# Reading a minibinder's interface with a Nonlabens lipocalin

The target is a lipocalin family protein from Nonlabens sp.: MKKFIILFLAITATVFTTSCSDDDEVAPASIQGNWKLTAESEGGVALSLDDCELEQTVSFAAATGSLVILDDDTPPCTYEPLAFTYTLSGTNIEFNVTGIFSFTAQGVIEELTATSLRFRIISDSTDGPIEPGDIIVQTYARQ

The starting design is a 75-residue minibinder: QRRRRRRRRIRRIIIIIILIQRLQRNRNKQDAIKIIKKIARILGAKNPRELLELLKRSSRSYYRYLYYEVKEILQ

Predicted structure:
């Protein structure tokens, strides 16, 4: 007579009441999306923006983007798109425009929330560090 | 005395880059001349020939490229 040792595999299904709470809901705000210009300063002085200038936009995808900037020498408001790539490391952002020759600009993100983006341009490939009187800060609202 | 020192320097650079890219892609001389006239206005030149003289004096790489493009189109 063979003795069978019955191994009771007690699989306790630990029922996680998975509260379906998204435990990763506290993510940093993403720069990705579409943004409309609300304010700009130059050399720390707020610029008066007209209705055409307030329709300027910037968009960001994962590593690419588009700047739609007012061409202000022709009524009615005419806009020019410029494709760019970008990198973001902490608050440091770099914009790259490629083509026959390249142009890069370095900025610092001063604010990024679900609804607001503000950045300062501090250097570019044409002049290096930007003189204080030429530094621009742009503020955008998410569309 | 340069009033405002050409306010919005970076904006002007961006617009000039856009227009140079459009000029490079352009295959129609009449449309190219329209783009050149727009660049001339932005840079304060009265006409494309004055634009050439302005660009000739610059050492900036994108102005040097633009000089040769405009010169070729106008000849």
């Amino acid at each position: 007579m063979k003795k069978f040792i019955i191994l009771f595999l007690a699989i306790t299904a630990t029922v996680f009441t998975t509260s379906c709470s998204d435990d990763d809901e506290v993510a940093p705000a993403s720069i990705q999306g579409n943004w409309k210009l609300t304010a700009e300063s130059e050399g720390g002085v707020a610029l008066s923006l007209d209705d055409c200038e307030l329709e300027q936009t910037v968009s960001f995808a994962a590593a690419t983007g588009s700047l739609v900037i007012l061409d202000d020498d022709t009524p009615p408001c005419t806009y020019e798109p410029l494709a760019f790539t970008y990198t973001l490391s902490g608050t440091n952002i770099e914009f790259n425009v490629t083509g026959i020759f390249s142009f890069t600009a370095q900025g610092v993100i001063e604010e990024l929330t679900a609804t607001s983006l503000r950045f300062r341009i501090i250097s570019d490939s044409t002049d290096g560090p930007i003189e204080p009187g030429d530094i621009i800060v742009q503020t955008y609202a998410r569309q | 005395q340069r009033r405002r020192r050409r306010r919005r320097r970076i904006r002007r650079i961006i617009i000039i880059i856009i227009l140079i890219q459009r000029l490079q892609r352009n295959r129609n001389k009449q449309d190219a001349i329209k783009i050149i006239k727009k660049i001339a206005r932005i840079l304060g030149a009265k006409n494309p020939r004055e634009l050439l003289e302005l660009l000739k004096r610059s050492s900036r790489s994108y102005y040097r490229y633009l000089y040769y493009e405009v010169k070729e189109i106008l000849q």

The binder's first helix lies along the target's strands, against hydrophobic Ile69, Leu82 and Phe103, with acidic residues around them. All complexes here are modelled, so structures and binding outcomes are predictions, not measurements.

Each candidate mutates the reference, the best binder so far, which stays in place unless a candidate beats it.

## The first helix and its leading loop

Weaker or stronger: the binder with glutamate in place of Gln24?

Prediction: Neither. Both side chains rest on target Ile100 from the first helix, so the added charge seems tolerated.

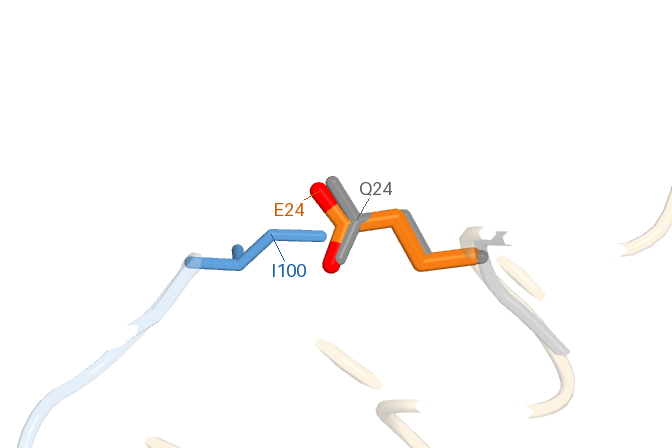
Glutamate in place of Gln24 beside Ile100, with the old side chain gray, the new orange and target residues blue. The close-ups each come from a single predicted structure, whose polar contacts are dashed; the text goes by what most predictions agree on, which may be fewer bonds.

How does glutamine in place of Arg5 affect recognition of the target?

Prediction: Recognition looks essentially the same. Neither residue keeps a steady hold on the target from this loop position.

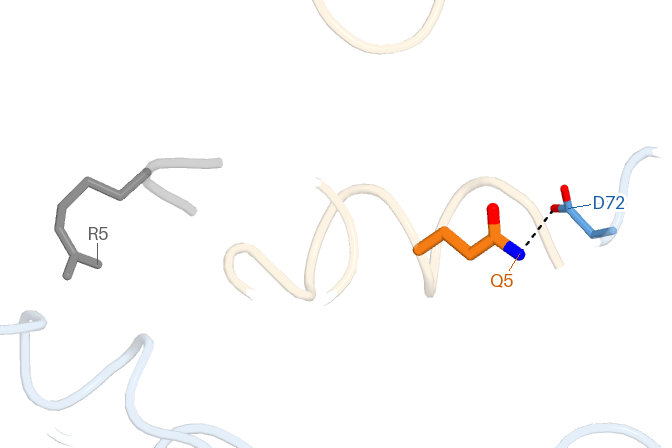
Glutamine in place of Arg5 near target Asp72, with the old binder overlaid on the new pose.

Do tyrosine in place of Ile18, leucine in place of Ile20 and tryptophan in place of Gln24 leave binding intact?

Prediction: No, they impair it severely. These helix positions originally meet target Glu80 and Leu82, Phe101, and Ile100, respectively. The candidate has no reliable bound arrangement, so crowding by the larger rings is only a guess.

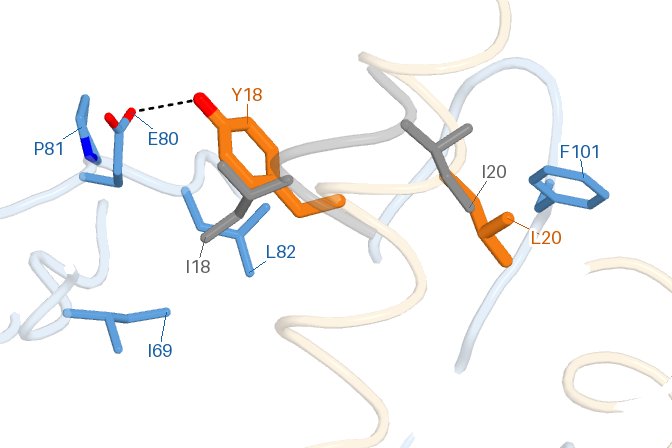
Tyrosine in place of Ile18 and leucine in place of Ile20, with target Glu80, Leu82 and Phe101.

Weaker or stronger: alanine in place of Gln24?

Prediction: Neither. Even a methyl group reaches target Ile100, suggesting that glutamine's amide contributes little.

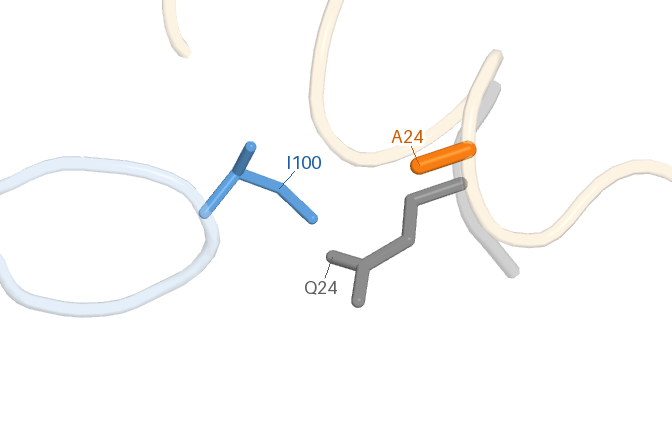
Alanine in place of Gln24 beside target Ile100.

What does histidine in place of Ile18 do to recognition?

Prediction: Recognition suffers. Histidine keeps isoleucine's contacts with target Glu80 and Leu82 and adds a hydrogen bond to Glu80, while binder Ile14 shifts from target Leu67 toward Leu82 and Phe103. A polar ring probably suits this partly hydrophobic spot less well, despite the new bond.

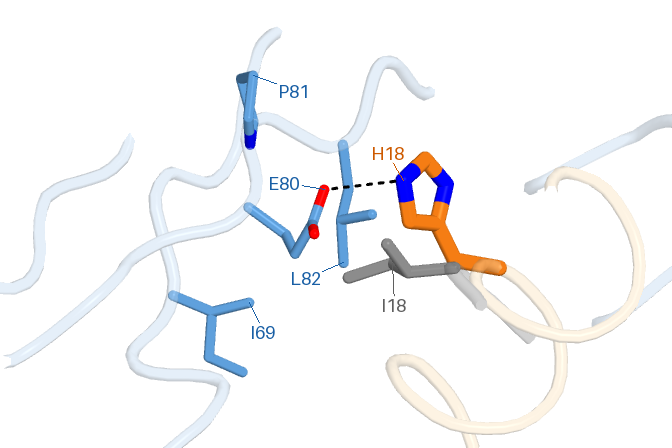
Histidine in place of Ile18, with target Glu80 and Leu82.

Do tyrosine in place of Leu19, methionine in place of Ile20 and glutamine in place of Arg22 leave binding intact?

Prediction: Yes, and they improve it, making this the new reference. Along the first helix, Tyr19 hydrogen-bonds to target Asp71, where leucine has no lasting contact. Met20 still meets target Phe101, and Gln22 trades a salt bridge with target Glu80 for a hydrogen bond. Tyrosine's hydroxyl may help, but no mutation is tested alone.

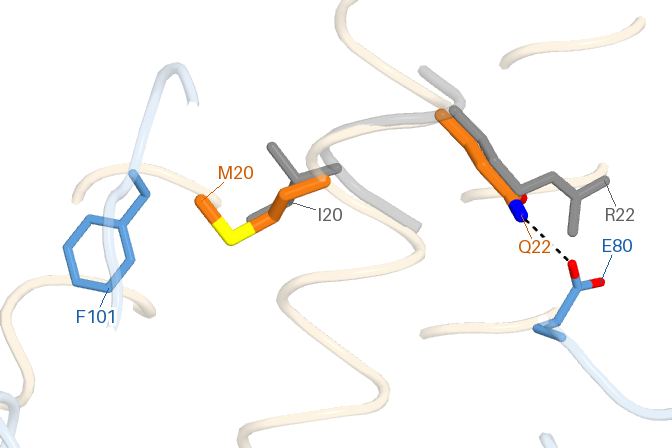
Glutamine in place of Arg22 and methionine in place of Ile20, with target Glu80 and Phe101.

Weaker or stronger: leucine in place of Ile15?

Prediction: Stronger, and this becomes the reference. Isoleucine lies against target Ile69 and Asp71, whereas leucine only grazes Ile69 and Leu70, so local packing does not explain the gain. Leucine's greater helix propensity may contribute, as may new salt bridges from binder Lys38 and Arg41 to target Glu80 and Asp71, respectively.

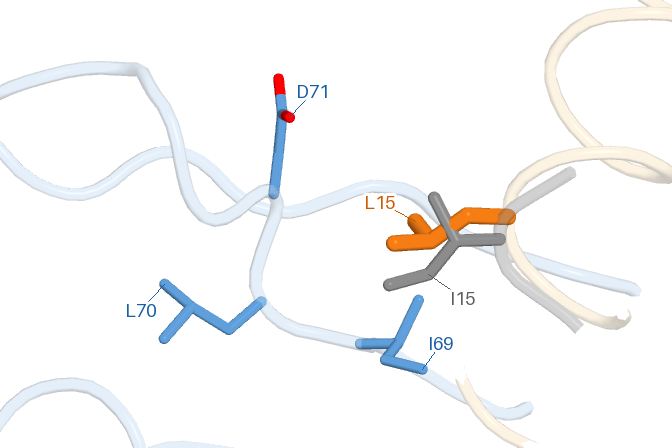
Leucine in place of Ile15, with target Ile69, Leu70 and Asp71.

## The acidic rim and neighbouring strands

How is recognition affected by glutamine in place of Arg6, leucine in place of Ile17 and tryptophan in place of Arg41?

Prediction: Recognition suffers. Loop position 6 stays unengaged, and Leu17 adds target Val97 to its first-helix contacts with Phe101 and Phe103. In the second helix, Trp41 gives up arginine's salt bridges to target Asp71 and Asp72, a plausible but unisolated cause.

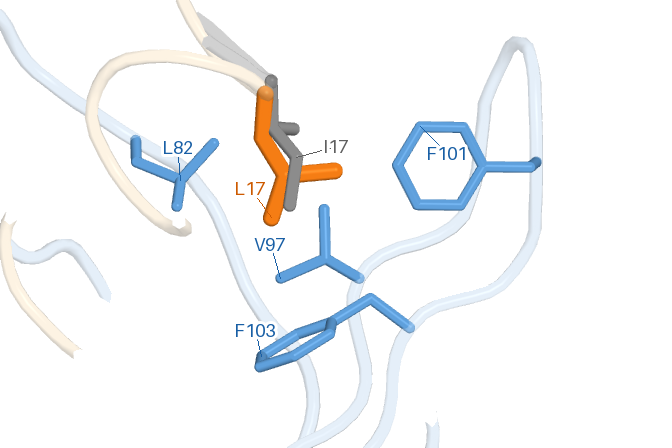
Leucine in place of Ile17, with target Val97, Phe101 and Phe103.

Do tyrosine in place of Arg4, arginine in place of Gln22 and glutamate in place of Arg41 leave binding intact?

Prediction: No, they impair it. Tyr4 loses a faint loop contact with target Glu53, and Arg22 restores the salt bridge to target Glu80. Glu41 disengages from target Asp71 and Asp72, whose like charges probably repel it.

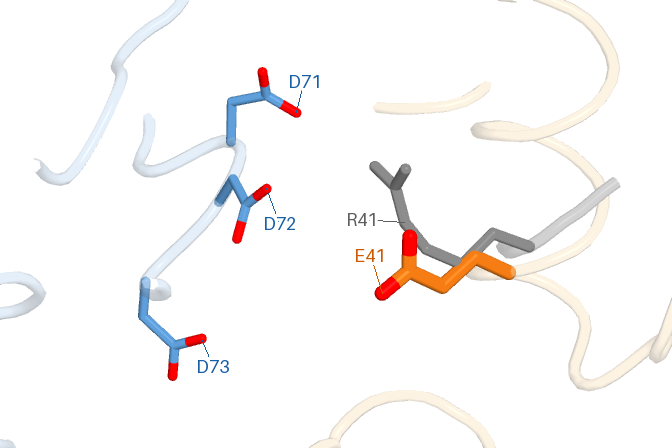
Glutamate in place of Arg41, with target Asp71, Asp72 and Asp73.

Weaker or stronger: asparagine in place of Arg6, phenylalanine in place of Leu15 and lysine in place of Gln22?

Prediction: Neither. Asn6 makes no steady contact, Phe15 spreads across target Ile69, Leu70, Asp71 and Glu80, and Lys22 pairs with Glu80. The salt bridges gained with Leu15 disappear, perhaps offsetting the extra packing.

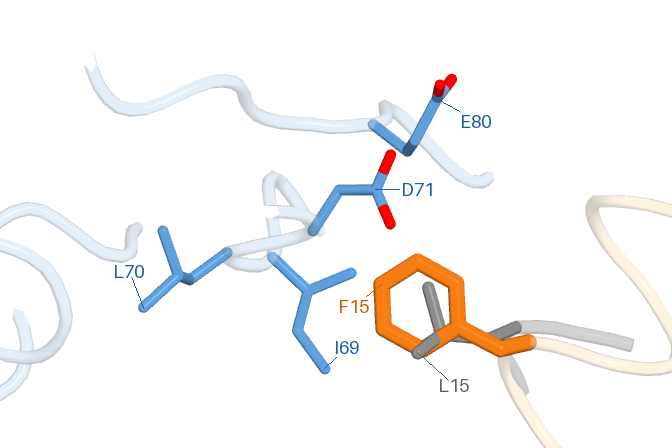
Phenylalanine in place of Leu15, with target Ile69, Leu70, Asp71 and Glu80.

Does lysine in place of Arg6 alter recognition?

Prediction: Recognition looks essentially the same. The loop keeps its charge, and neither side chain settles on the target.

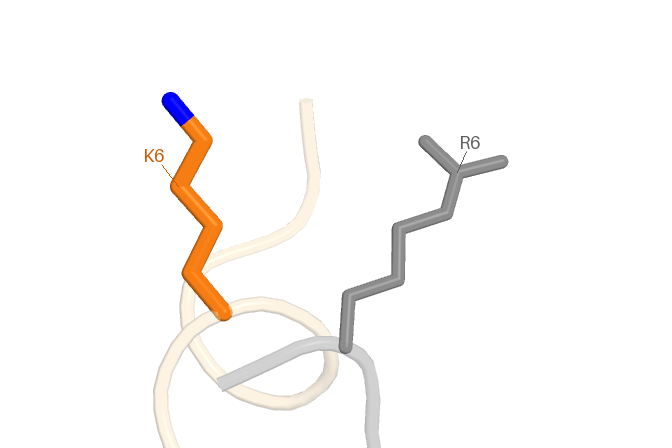
Lysine in place of Arg6, with the old binder overlaid on the new pose and no target residue close enough to draw.

Do valine in place of Ile10 and isoleucine in place of both Tyr19 and Met20 leave binding intact?

Prediction: No, they impair it. At the start of the first helix, the smaller Val10 touches target Phe103 instead of Ile121. Ile19 cannot keep the hydrogen bond to target Asp71, although Ile20 sits more firmly on target Phe101. Either the reduced bulk or the missing hydroxyl could matter.

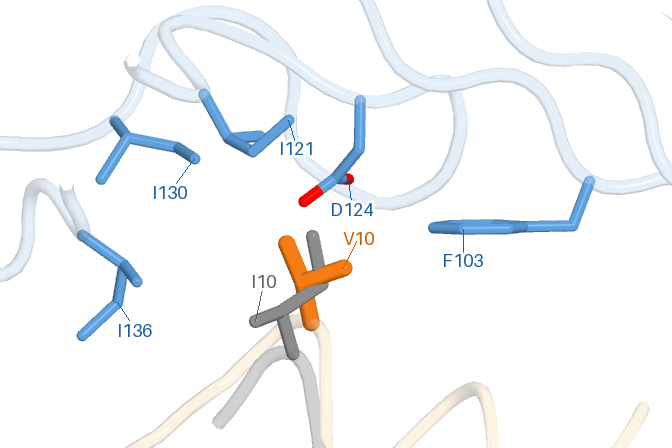
Valine in place of Ile10, with target Phe103 and Ile121.

## The flanking loops and hydrophobic surface

Weaker or stronger: methionine in place of Gln24?

Prediction: Neither. The contact with target Ile100 persists, and a greasier side chain apparently adds little.

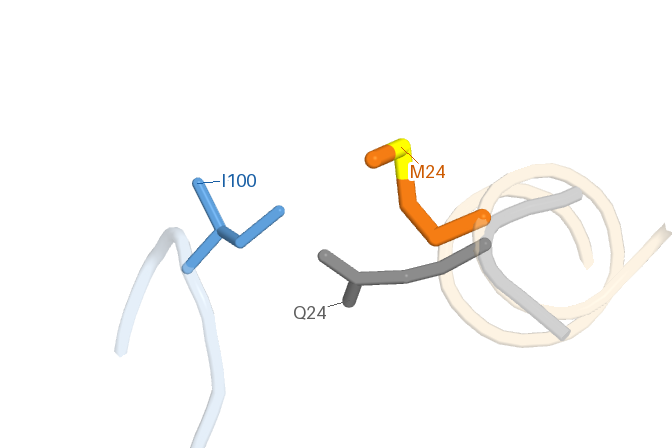
Methionine in place of Gln24 beside target Ile100.

What happens to recognition with phenylalanine in place of Arg4, lysine in place of Arg6 and histidine in place of Arg60?

Prediction: It looks essentially the same. Phe4 drops the glancing contact with target Glu53, and Lys6 stays free. In a later loop, His60 merely brushes target Thr126 and Asp127, so arginine's salt bridge to Asp127 seems dispensable here.

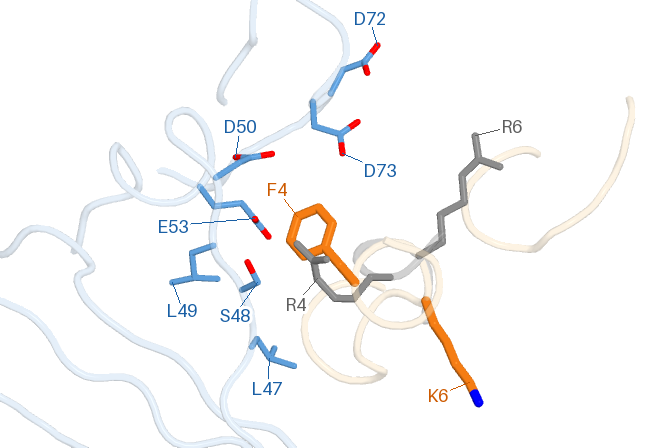
Phenylalanine in place of Arg4 and lysine in place of Arg6, with target Leu47, Glu53 and Asp72.

Does lysine in place of Tyr65 leave binding intact?

Prediction: Yes, essentially untouched. In the fourth helix, packing against target Ile100 gives way to a hydrogen bond with its backbone, apparently an even trade.

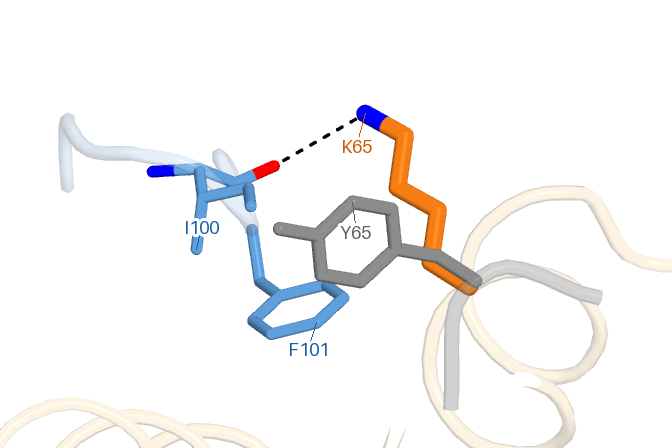
Lysine in place of Tyr65, with target Ile100 and Phe101.

Weaker or stronger: lysine in place of Arg6, phenylalanine in place of Ile10 and lysine in place of Arg41?

Prediction: Stronger, giving a new reference. Where isoleucine meets target Ile121, Phe10 also reaches Phe103, Ala105 and Ile136. Lys41 keeps the salt bridge to target Asp72 but not Asp71, and Lys6, neutral alone, remains unengaged. Fuller hydrophobic packing is the likeliest explanation, though Phe10 is not tested separately.

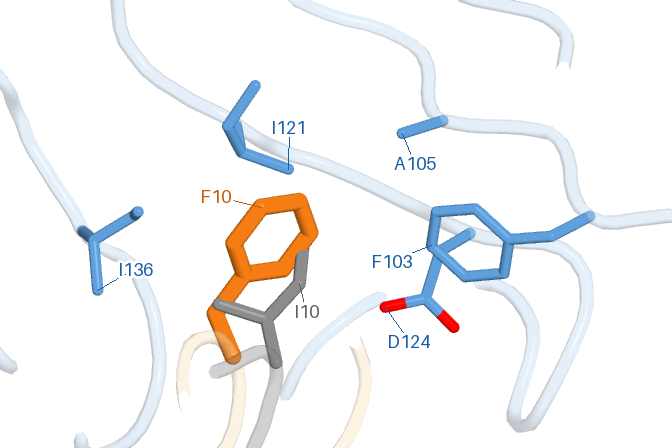
Phenylalanine in place of Ile10, with target Phe103, Ala105, Ile121 and Ile136.

How does recognition respond to leucine in place of Gln24, valine in place of Ile42 and lysine in place of Arg60?

Prediction: It looks essentially the same. Leu24 stays on target Ile100, Val42 brings a new second-helix contact with target Asp72, and Lys60 only skims target Asp127 where arginine forms a salt bridge. These peripheral changes may be minor or may cancel.

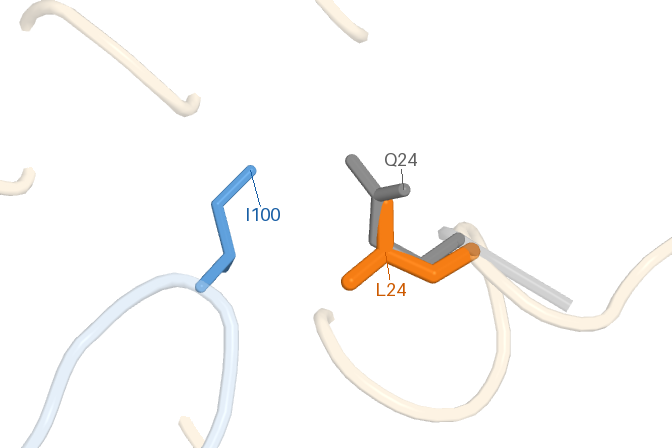
Leucine in place of Gln24 beside target Ile100.

## What the target wants

The best design, predicted to bind far better than the start, carries Lys6, Phe10, Leu15, Tyr19, Met20, Gln22 and Lys41: QRRRRKRRRFRRIILIIIYMQQLQRNRNKQDAIKIIKKIAKILGAKNPRELLELLKRSSRSYYRYLYYEVKEILQ

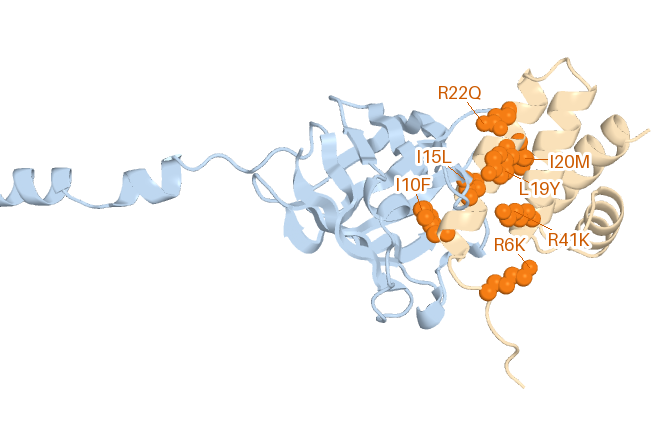
The final complex, with the target pale blue, the binder pale orange and side chains that differ from the start as orange spheres.

The predictions favor a hydrophobic face on the binder's first helix. Phe10 covers the target's patch around Ile121, while binder Ile13, Ile14, Ile17, Ile18 and Met20 span target Ile69, Leu82, Phe101 and Phe103. Leucine is preferred to isoleucine at position 15.

Around this core, the models favor positive charges and hydrogen-bond donors. Binder Arg8 and Arg9, never varied, pair with target Glu40, Glu53, Asp124 and Asp127. Binder Tyr19, Lys38 and Lys41 engage target Asp71 and Asp72, and Gln22 meets target Glu80. Binder positions 4 to 6, 24, 60 and 65 tolerate some change.

The predictions argue against histidine at 18 and, less certainly because they come in combinations, against tyrosine at 18 with tryptophan at 24, valine at 10, and losing the hydroxyl at 19 or the positive charge at 41.